# Minibinder substitutions against a Macrostomum lignano glutathione transferase

An arginine flanked by helical leucines marked this site on the glutathione transferase of Macrostomum lignano, placing a positive charge right beside a greasy surface. The starting binder had 82 residues in four helices. All structures and all gains or losses in binding were computed, and none was checked by experiment.

Target sequence: MSLKVYYDLMSQPARAVLLFLKKNSIEHTPVLIDLRRRAHLTDEFRQVNHFQRVPAIEDSGFCLSESAAILRYLCRRFPCPDHWYPKDLQARARIDQYLDWQHLNTRLNAALLFQTLVIRPRATGQPVDQQRADFYRQELAGTLDHLENFFLRDTPYLAADRISIADLLAACELEQPTACGFSYSAESHPRLLAWMGRVKADLAPHFEEAHRILYMVRDRYNSRQLDTGSGGGPAPRI

Starting binder: MSRRDRDEALQFIFDFFDWDILDYLFSALDRDDSEEADDLLFDLYEAFANLQDPDSDDPIENAADFFDAFDDAAEFVRRRRR

Predicted structure:
């Protein structure tokens, strides 16, 4: 029996899949995707564009992509506590409600803010498009309000009294904007902050290990902001 | 920008860009029957292919075009779900 996990630690949902496997002591072979080697395979990419993406798994020849589908599969395929994806219909439906909602809310808005503040300026040499960044901050704030006031109103986790695959995806996603200066507010979103602390504690030390590359990006970003603010020197390139 | 600088920029995109969102957008556009979705899908595939072209004369412009195509696709999909 072999389970391969195709990943990159800068991918939010790939971190969620790795965290699930590590937290539940599921044996796996992590396979780092070297996208540079794939840059010359444009026609081949079109023919097999659903494979070799992060996250993806191969379970004894069965290939699967899409992080929510992967997490649902792993919960059914391997022994793990039921609370990750309960068999109970209504409990499961609450998790699925978040997983379906998150694509255009948590996922999109957090990732696009990071892309706008970090990835695009680095890749193009252009300055940050502040108007686009402000729009994504505003959309993210709407997402945070819904997490705070709907998903976390009555339960300590997004869908239940226990951690689930919904919390894995959400926590990894919401960590991404912190690498580019975003801060969550205890005044605006106290339940969300308490929830983040709970998830990170539940997943320690694996959460910190999975985020080490993101934290290097964060620390580099924060160092350049302090130098700019305190010294008045030229703005960092990155 | 030297060739080394361009290669590093492209590697940075490939290492850090959110490919799961790209897959979601491809799937959402493919399922939409509108002519606009078909045009956006083609544009996104073309921009992604151009981003990966090792022989491109202007890889920085290809990167900018890719992000524009990505943002256009994301805006369309957002509109269709509201």
């Amino acid at each position: 029996m072999s389970l391969k996990v195709y990943y990159d630690l800068m991918s939010q949902p790939a971190r969620a899949v790795l965290l699930f496997l590590k937290k539940n002591s599921i044996e796996h072979t992590p396979v780092l995707i070297d996208l540079r080697r794939r840059a010359h395979l444009t026609d081949e990419f079109r023919q097999v564009n659903h494979f070799q993406r992060v996250p993806a798994i191969e379970d004894s020849g069965f290939c699967l992509s899409e992080s929510a589908a992967i997490l649902r599969y792993l919960c059914r395929r391997f022994p793990c506590p039921d609370h990750w994806y309960p068999k109970d219909l209504q409990a499961r439906a609450r998790i699925d409600q978040y997983l379906d909602w998150q694509h255009l809310n948590t996922r999109l808005n957090a990732a696009l803010l990071f892309q706008t503040l970090v990835i695009r300026p680095r890749a193009t040499g252009q300055p940050v498009d502040q108007q686009r960044a402000d729009f994504y901050r505003q959309e993210l704030a709407g997402t945070l309000d819904h997490l705070e006031n709907f998903f976390l109103r009555d339960t300590p986790y997004l869908a239940a009294d226990r951690i689930s695959i919904a919390d894995l995806l959400a926590a990894c996603e919401l960590e991404q904007p912190t690498a580019c200066g975003f801060s969550y507010s205890a005044e605006s979103h106290p339940r969300l902050l308490a929830w983040m602390g709970r998830v990170k504690a539940d997943l320690a030390p694996h959460f910190e290990e999975a985020h080490r590359i993101l934290y290097m990006v964060r620390d580099r970003y924060n160092s350049r902001q302090l130098d700019t603010g305190s010294g008045g020197g030229p703005a960092p390139r990155i | 920008m030297s060739r080394r600088d361009r290669d590093e920029a492209l590697q940075f995109i490939f290492d850090f860009f959110d490919w799961d969102i790209l897959d979601y957008l491809f799937s959402a556009l493919d399922r939409d029957d509108s002519e606009e979705a078909d045009d956006l899908l083609f544009d996104l595939y073309e921009a992604f292919a151009n981003l990966q072209d090792p022989d491109s004369d202007d890889p920085i412009e290809n990167a900018a075009d890719f992000f524009d195509a990505f943002d256009d696709a994301a805006e369309f999909v957002r509109r269709r779900r509201r």

Each mutant was built on the current lead, the best design up to that point, and compared with it. Substitutions carried forward only when a mutant became the lead. Residues belong to the binder unless identified as the target's.

## The central arginine and its flanks

Phe12→His + Asp15→Glu + Ala49→Met + Ala74→Lys was predicted to diminish binding. Phe12 had rested on target Val118, Ile119 and Arg122, and Ala74 on target Leu108. Polar replacements may have suited these largely greasy spots poorly, but the mutant could not be placed reliably, so its contacts were unknown.

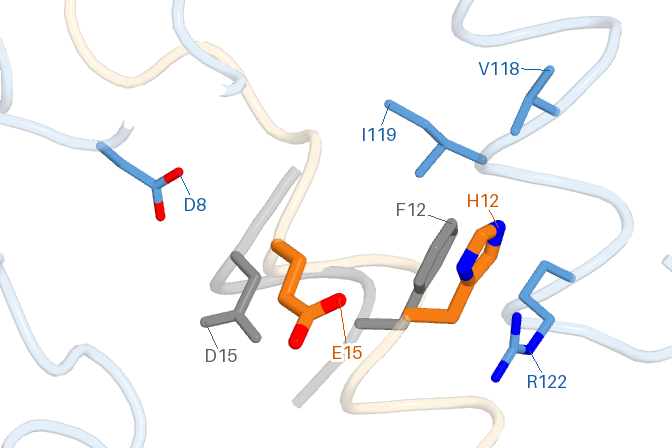
Phe12→His and Asp15→Glu overlaid on the earlier pose near target Asp8, Ile119 and Arg122, with old side chains gray, new ones orange and target residues blue. In every panel, a dashed line is a polar contact in that particular model; the discussion ignores those that don't recur across predictions.

Asp20→Glu + Ala49→Glu was predicted to stabilize the complex and became the current lead. Glu20 kept the salt bridge to target Arg107 and, being one carbon longer, also hydrogen-bonded to target Ser67, despite the nearby negative charge of target Glu66. Position 49 made no lasting contact, so Glu20 seemed the likelier contributor.

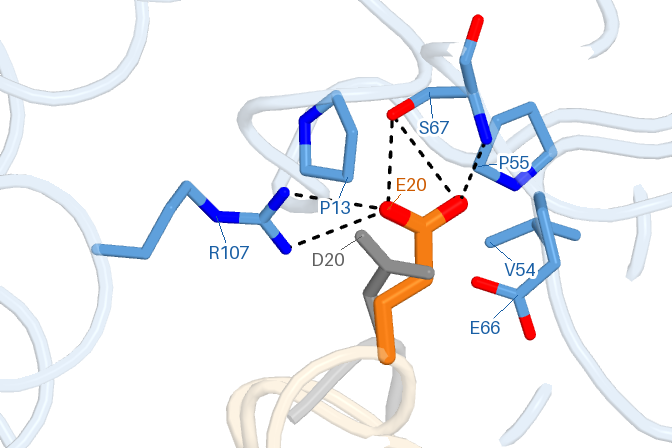
Asp20→Glu among target Pro13, Glu66, Ser67 and Arg107.

Ala64→Glu + Phe67→Leu left predicted binding about level. Glu64 settled against target Thr124. The smaller Leu67 lost target Ile119, Ala123 and Thr124 but gained a backbone hydrogen bond with target Arg120, perhaps an even trade.

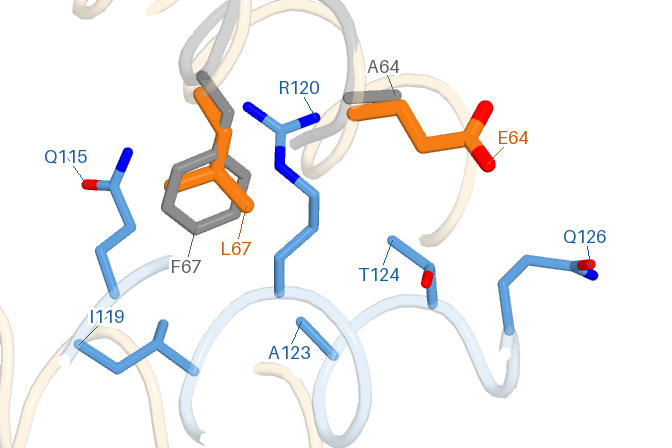
Phe67→Leu and Ala64→Glu beside target Gln115, Arg120 and Thr124.

With Gln52→Phe + Ala74→Gly, the complex was predicted to be destabilized. Neither residue at position 52 held a contact, while Gly74 nearly lost touch with target Leu108. Removing alanine's methyl group plausibly cost both packing and helix stability.

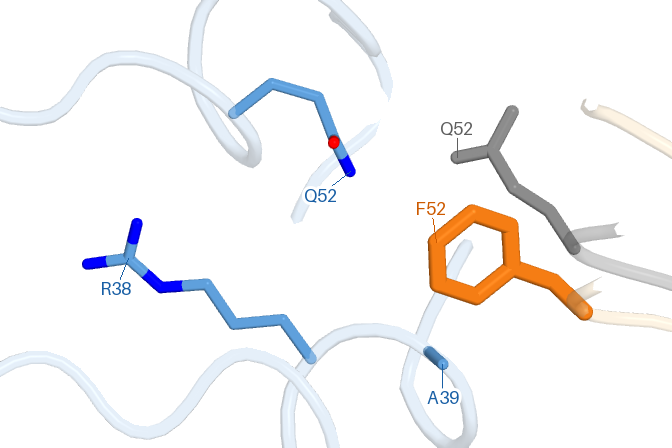
Binder Gln52→Phe, shown with target Arg38 and Ala39.

Asp18→Ala + Glu20→Ala + Arg81→Gln was predicted to diminish binding sharply. Both acids had formed salt bridges with target Arg107, and Arg81 had lain against target Leu104. No dependable pose emerged, but stripping the target arginine of both partners was a likely cause.

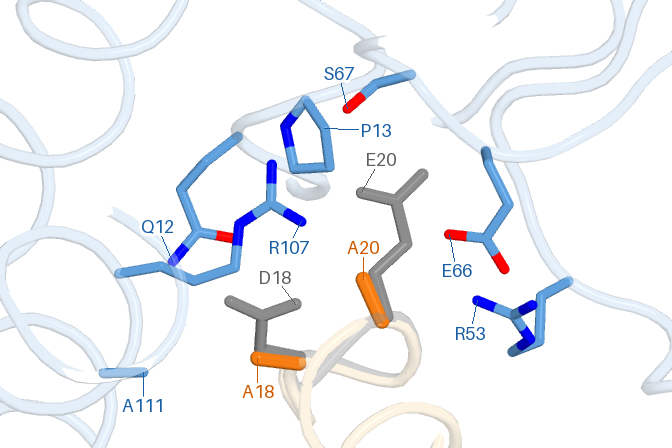
Glu20→Ala and Asp18→Ala near target Ser67 and Arg107.

For Asp15→Glu + Asp23→Gly, predicted binding hardly moved. Glu15 retained the salt bridge to target Arg36 and added packing against target Met10. Gly23 gave up a bridge to target Arg53 but also removed an acid near target Glu66, which may have offset the loss.

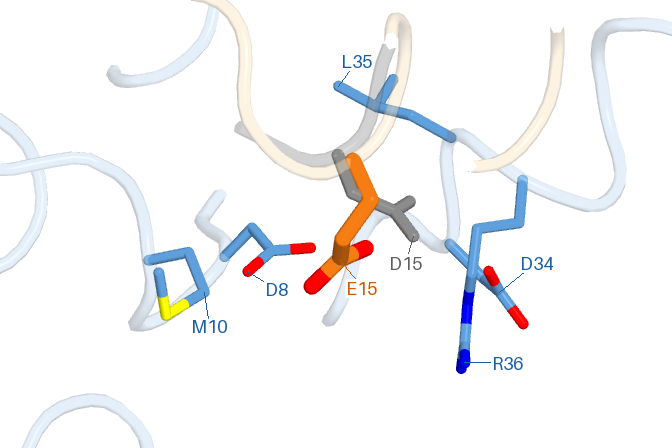
Asp15→Glu with target Asp8, Met10 and Arg36.

Glu20→Asp + Phe48→Trp + Arg81→Gly made little difference to predicted stability. Asp20 lost the hydrogen bonds to target Ser67 yet still paired with target Arg107, suggesting that charge mattered more than reach. Trp48 found no steady partner, and Gly81 only grazed target Leu104.

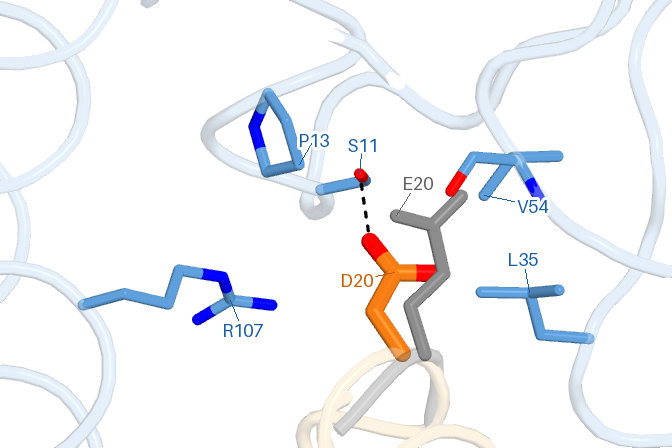
Glu20→Asp near target Pro13 and Arg107, with the old binder overlaid on the new pose.

## The fourth helix and the neighboring surface

Ile13→Phe + Phe17→His + Leu51→Phe + Phe70→Ser was predicted to destabilize the complex. Position 13 shifted from target Ala123 to Ile119, His17 scarcely reached target Gln115, and position 51 stayed off the interface. Ser70 lost the ring's packing against target Leu112 and Gln115, a plausible cause that four simultaneous substitutions left unproven.

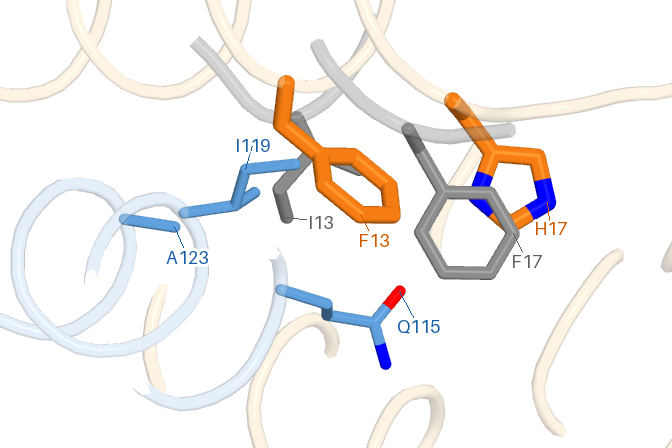
Ile13→Phe and Phe17→His beside target Gln115, Ile119 and Ala123.

Asp71→Glu + Glu75→Gln was predicted to boost binding, and both substitutions were kept. Glu71 preserved the links to target Gln115, Arg120 and Arg132 and added a hydrogen bond to target Tyr136. Gln75 only brushed the surface, so the longer acid's fit in this basic cluster probably explained more.

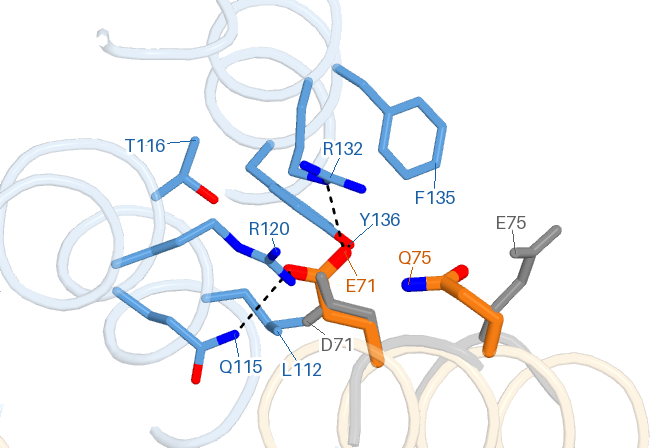
Asp71→Glu and Glu75→Gln with target Arg120, Arg132 and Tyr136.

Leu10→Val + Phe70→Leu diminished predicted binding. Val10 lost a marginal contact with target Arg38, and Leu70 merely skimmed target Leu112, where phenylalanine had packed. Together with the serine mutant, this suggested that position 70 needed bulk as well as hydrophobicity.

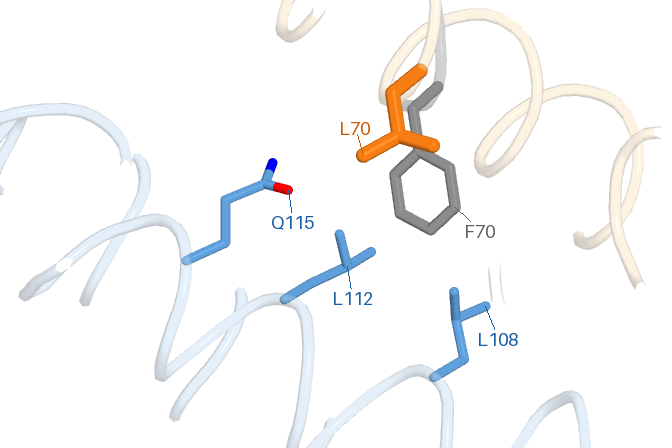
Phe70→Leu facing target Leu108, Leu112 and Gln115.

Glu20→Gln + Arg81→Ala was predicted to destabilize the complex severely. Gln20 still hydrogen-bonded to target Arg107, but the salt bridge and the bonds to target Ser67 were gone. Ala81 largely let go of target Leu104. Because glycine there had been tolerated, the missing charge at position 20 was the stronger suspect.

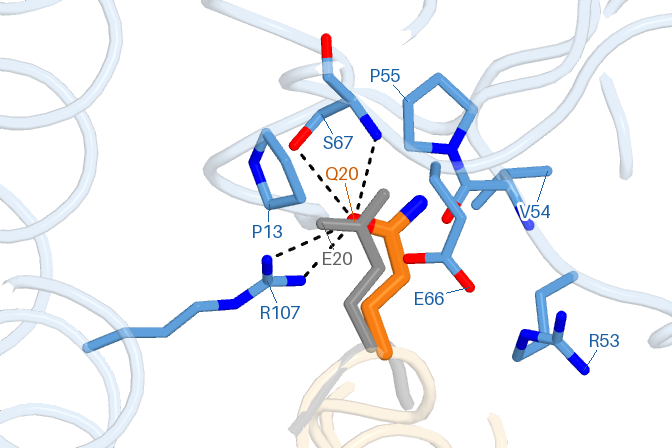
Glu20→Gln among target Val54, Ser67 and Arg107.

## The surfaces around target Arg36 and Arg120

Asp15→Glu + Ala64→Asn took over as the current lead with a predicted boost in binding. Glu15 kept the bridge to target Arg36, lost a hydrogen bond to its backbone and, in this model, avoided target Asp8. Asn64 hydrogen-bonded to target Arg120 and Gln126, where alanine had made little contact. Glu15 had appeared earlier without a gain, which pointed tentatively to Asn64.

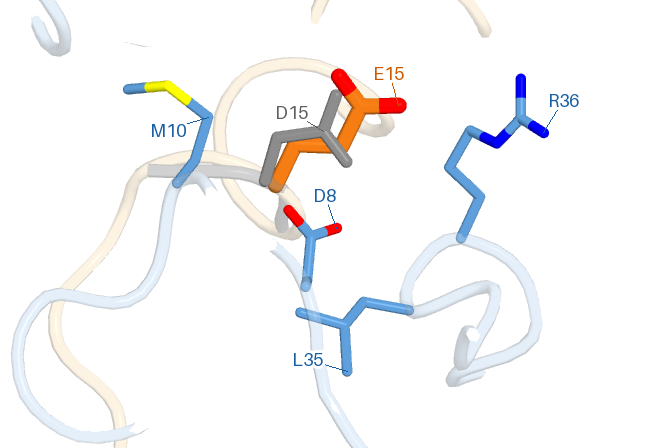
Asp15→Glu beside target Asp8, Leu35 and Arg36.

Phe12→Thr + Phe14→Ala + Arg78→Lys was predicted to stabilize the complex and was carried forward. Thr12 exchanged target Val118 for Ala123, and Ala14 nestled against target Leu35 and Phe45, replacing a loosely engaged ring. Lys78 kept the polar links to target Asn109 and Glu139 while adding packing on target Leu108. Any of these closer fits could have contributed.

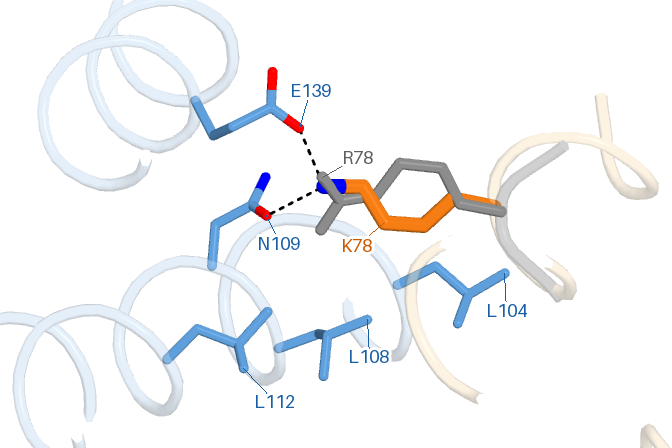
Arg78→Lys with target Leu108, Asn109 and Glu139.

For Asp23→Pro + Phe67→His, the prediction was greatly diminished binding. Pro23 lost the bridge to target Arg53, though glycine had done so without evident harm. His67 hydrogen-bonded to target Gln115 but lost target Ala123. Proline may have strained the second helix, or the polar ring may have sat poorly against target Ile119.

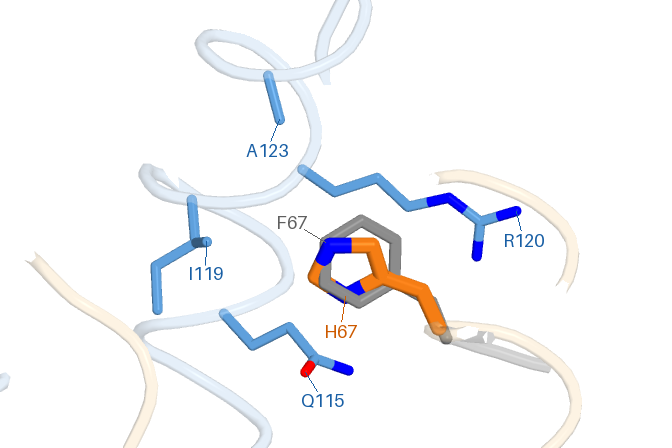
Phe67→His against target Gln115, Ile119 and Arg120.

Gln11→Glu + Ile21→Leu + Gln52→Phe + Phe67→Leu was predicted to boost binding and became the current lead. Glu11 gained a salt bridge to target Arg36 and a hydrogen bond to target His40, and Glu8 also paired with that arginine. Leu21 added target Leu108, Phe52 moved from target Phe45 to Ala39 and Arg46, and Leu67 released target Ala123. Better charge pairing was a reasonable explanation, although no substitution was isolated.

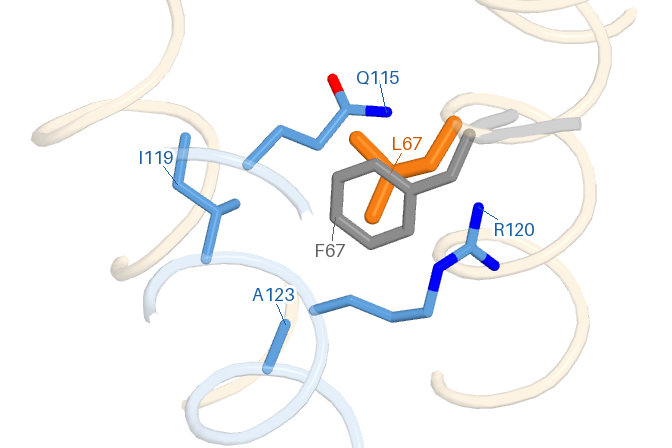
Phe67→Leu beside target Gln115, Ile119, Arg120 and Ala123.

## The first two helices

Phe16→Tyr + Asp23→Gly + Ala28→Leu left the complex's predicted stability essentially unchanged. Tyr16 hydrogen-bonded to target Arg122 and Leu28 reached target Leu104, while Gly23 dropped the bridge to target Arg53. These changes may have been minor or may have cancelled.

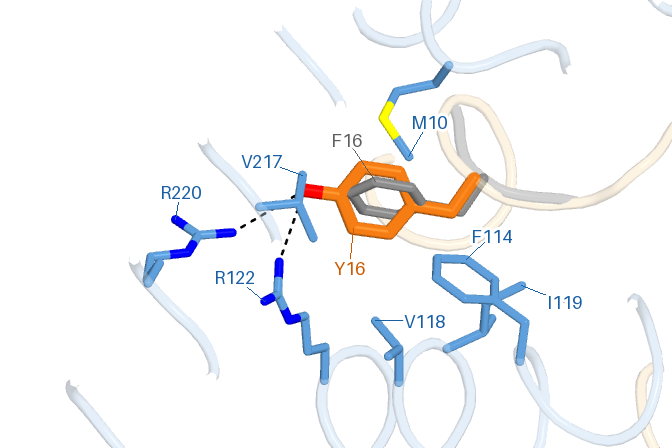
Phe16→Tyr among target Met10, Ile119 and Arg122.

Glu20→Leu + Leu21→Phe + Ile60→Glu was predicted to destabilize the complex strongly. Leu20 lay against target Arg53, Val54 and Pro55, abandoning target Arg107 and Ser67. Phe21 and Glu60 retained their predecessors' contacts, so loss of the acid again seemed the main cost.

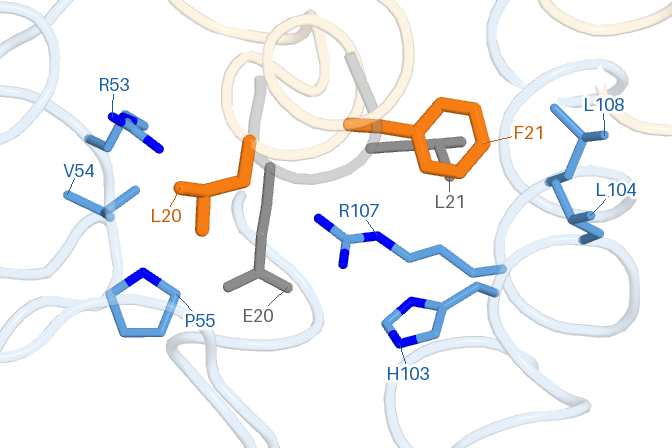
Glu20→Leu and Leu21→Phe near target Val54, Arg107 and Leu108.

Phe16→Tyr + Asp72→Ala had no appreciable effect on predicted binding. Tyr16 again traded target Phe114 for Val118 and bonded to target Arg122, while position 72 stayed clear of the target. The added hydroxyl apparently brought no net benefit.

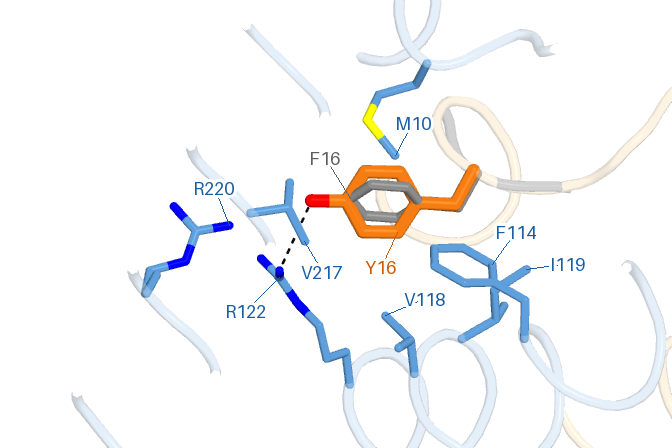
Phe16→Tyr with target Phe114, Val118 and Arg122.

## The whole interface

The best design was the lead produced by Gln11→Glu + Ile21→Leu + Gln52→Phe + Phe67→Leu. It was predicted to bind far better than the starting binder, and its interface was modelled with confidence.

Final binder: MSRRDRDEALETIAEFFDWELLDYLFSALDRDDSEEADDLLFDLYEAFENLFDPDSDDPIENANDFLDAFEDAAQFVKRRRR

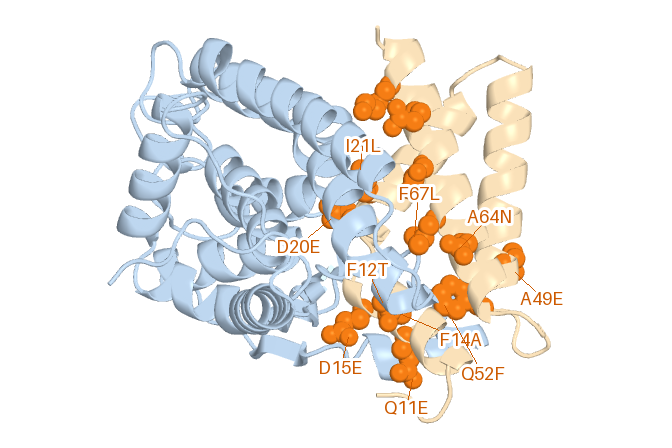
The final complex, with the target pale blue, the binder pale orange and side chains that differ from the start as orange spheres.

The predictions most consistently favored an acid at position 20, joining Asp18 at target Arg107. Glutamate also reached target Ser67, though aspartate was tolerated. Improved designs placed glutamates at positions 11 and 71 against other target arginines, asparagine at 64 beside target Arg120, and lysine at 78 by target Glu139, although each arrived with other substitutions.

Against target Leu108 and Leu112, the models favored nonpolar packing from leucine at 21, phenylalanine at 70 and alanine at 74. Position 67 accepted leucine or phenylalanine, and position 16 phenylalanine or tyrosine.

The clearest thing to avoid was an uncharged residue at 20, since every such mutant suffered a large predicted loss. Less certainly, the predictions disfavored smaller side chains at 70, glycine or lysine at 74, and proline at 23 combined with histidine at 67.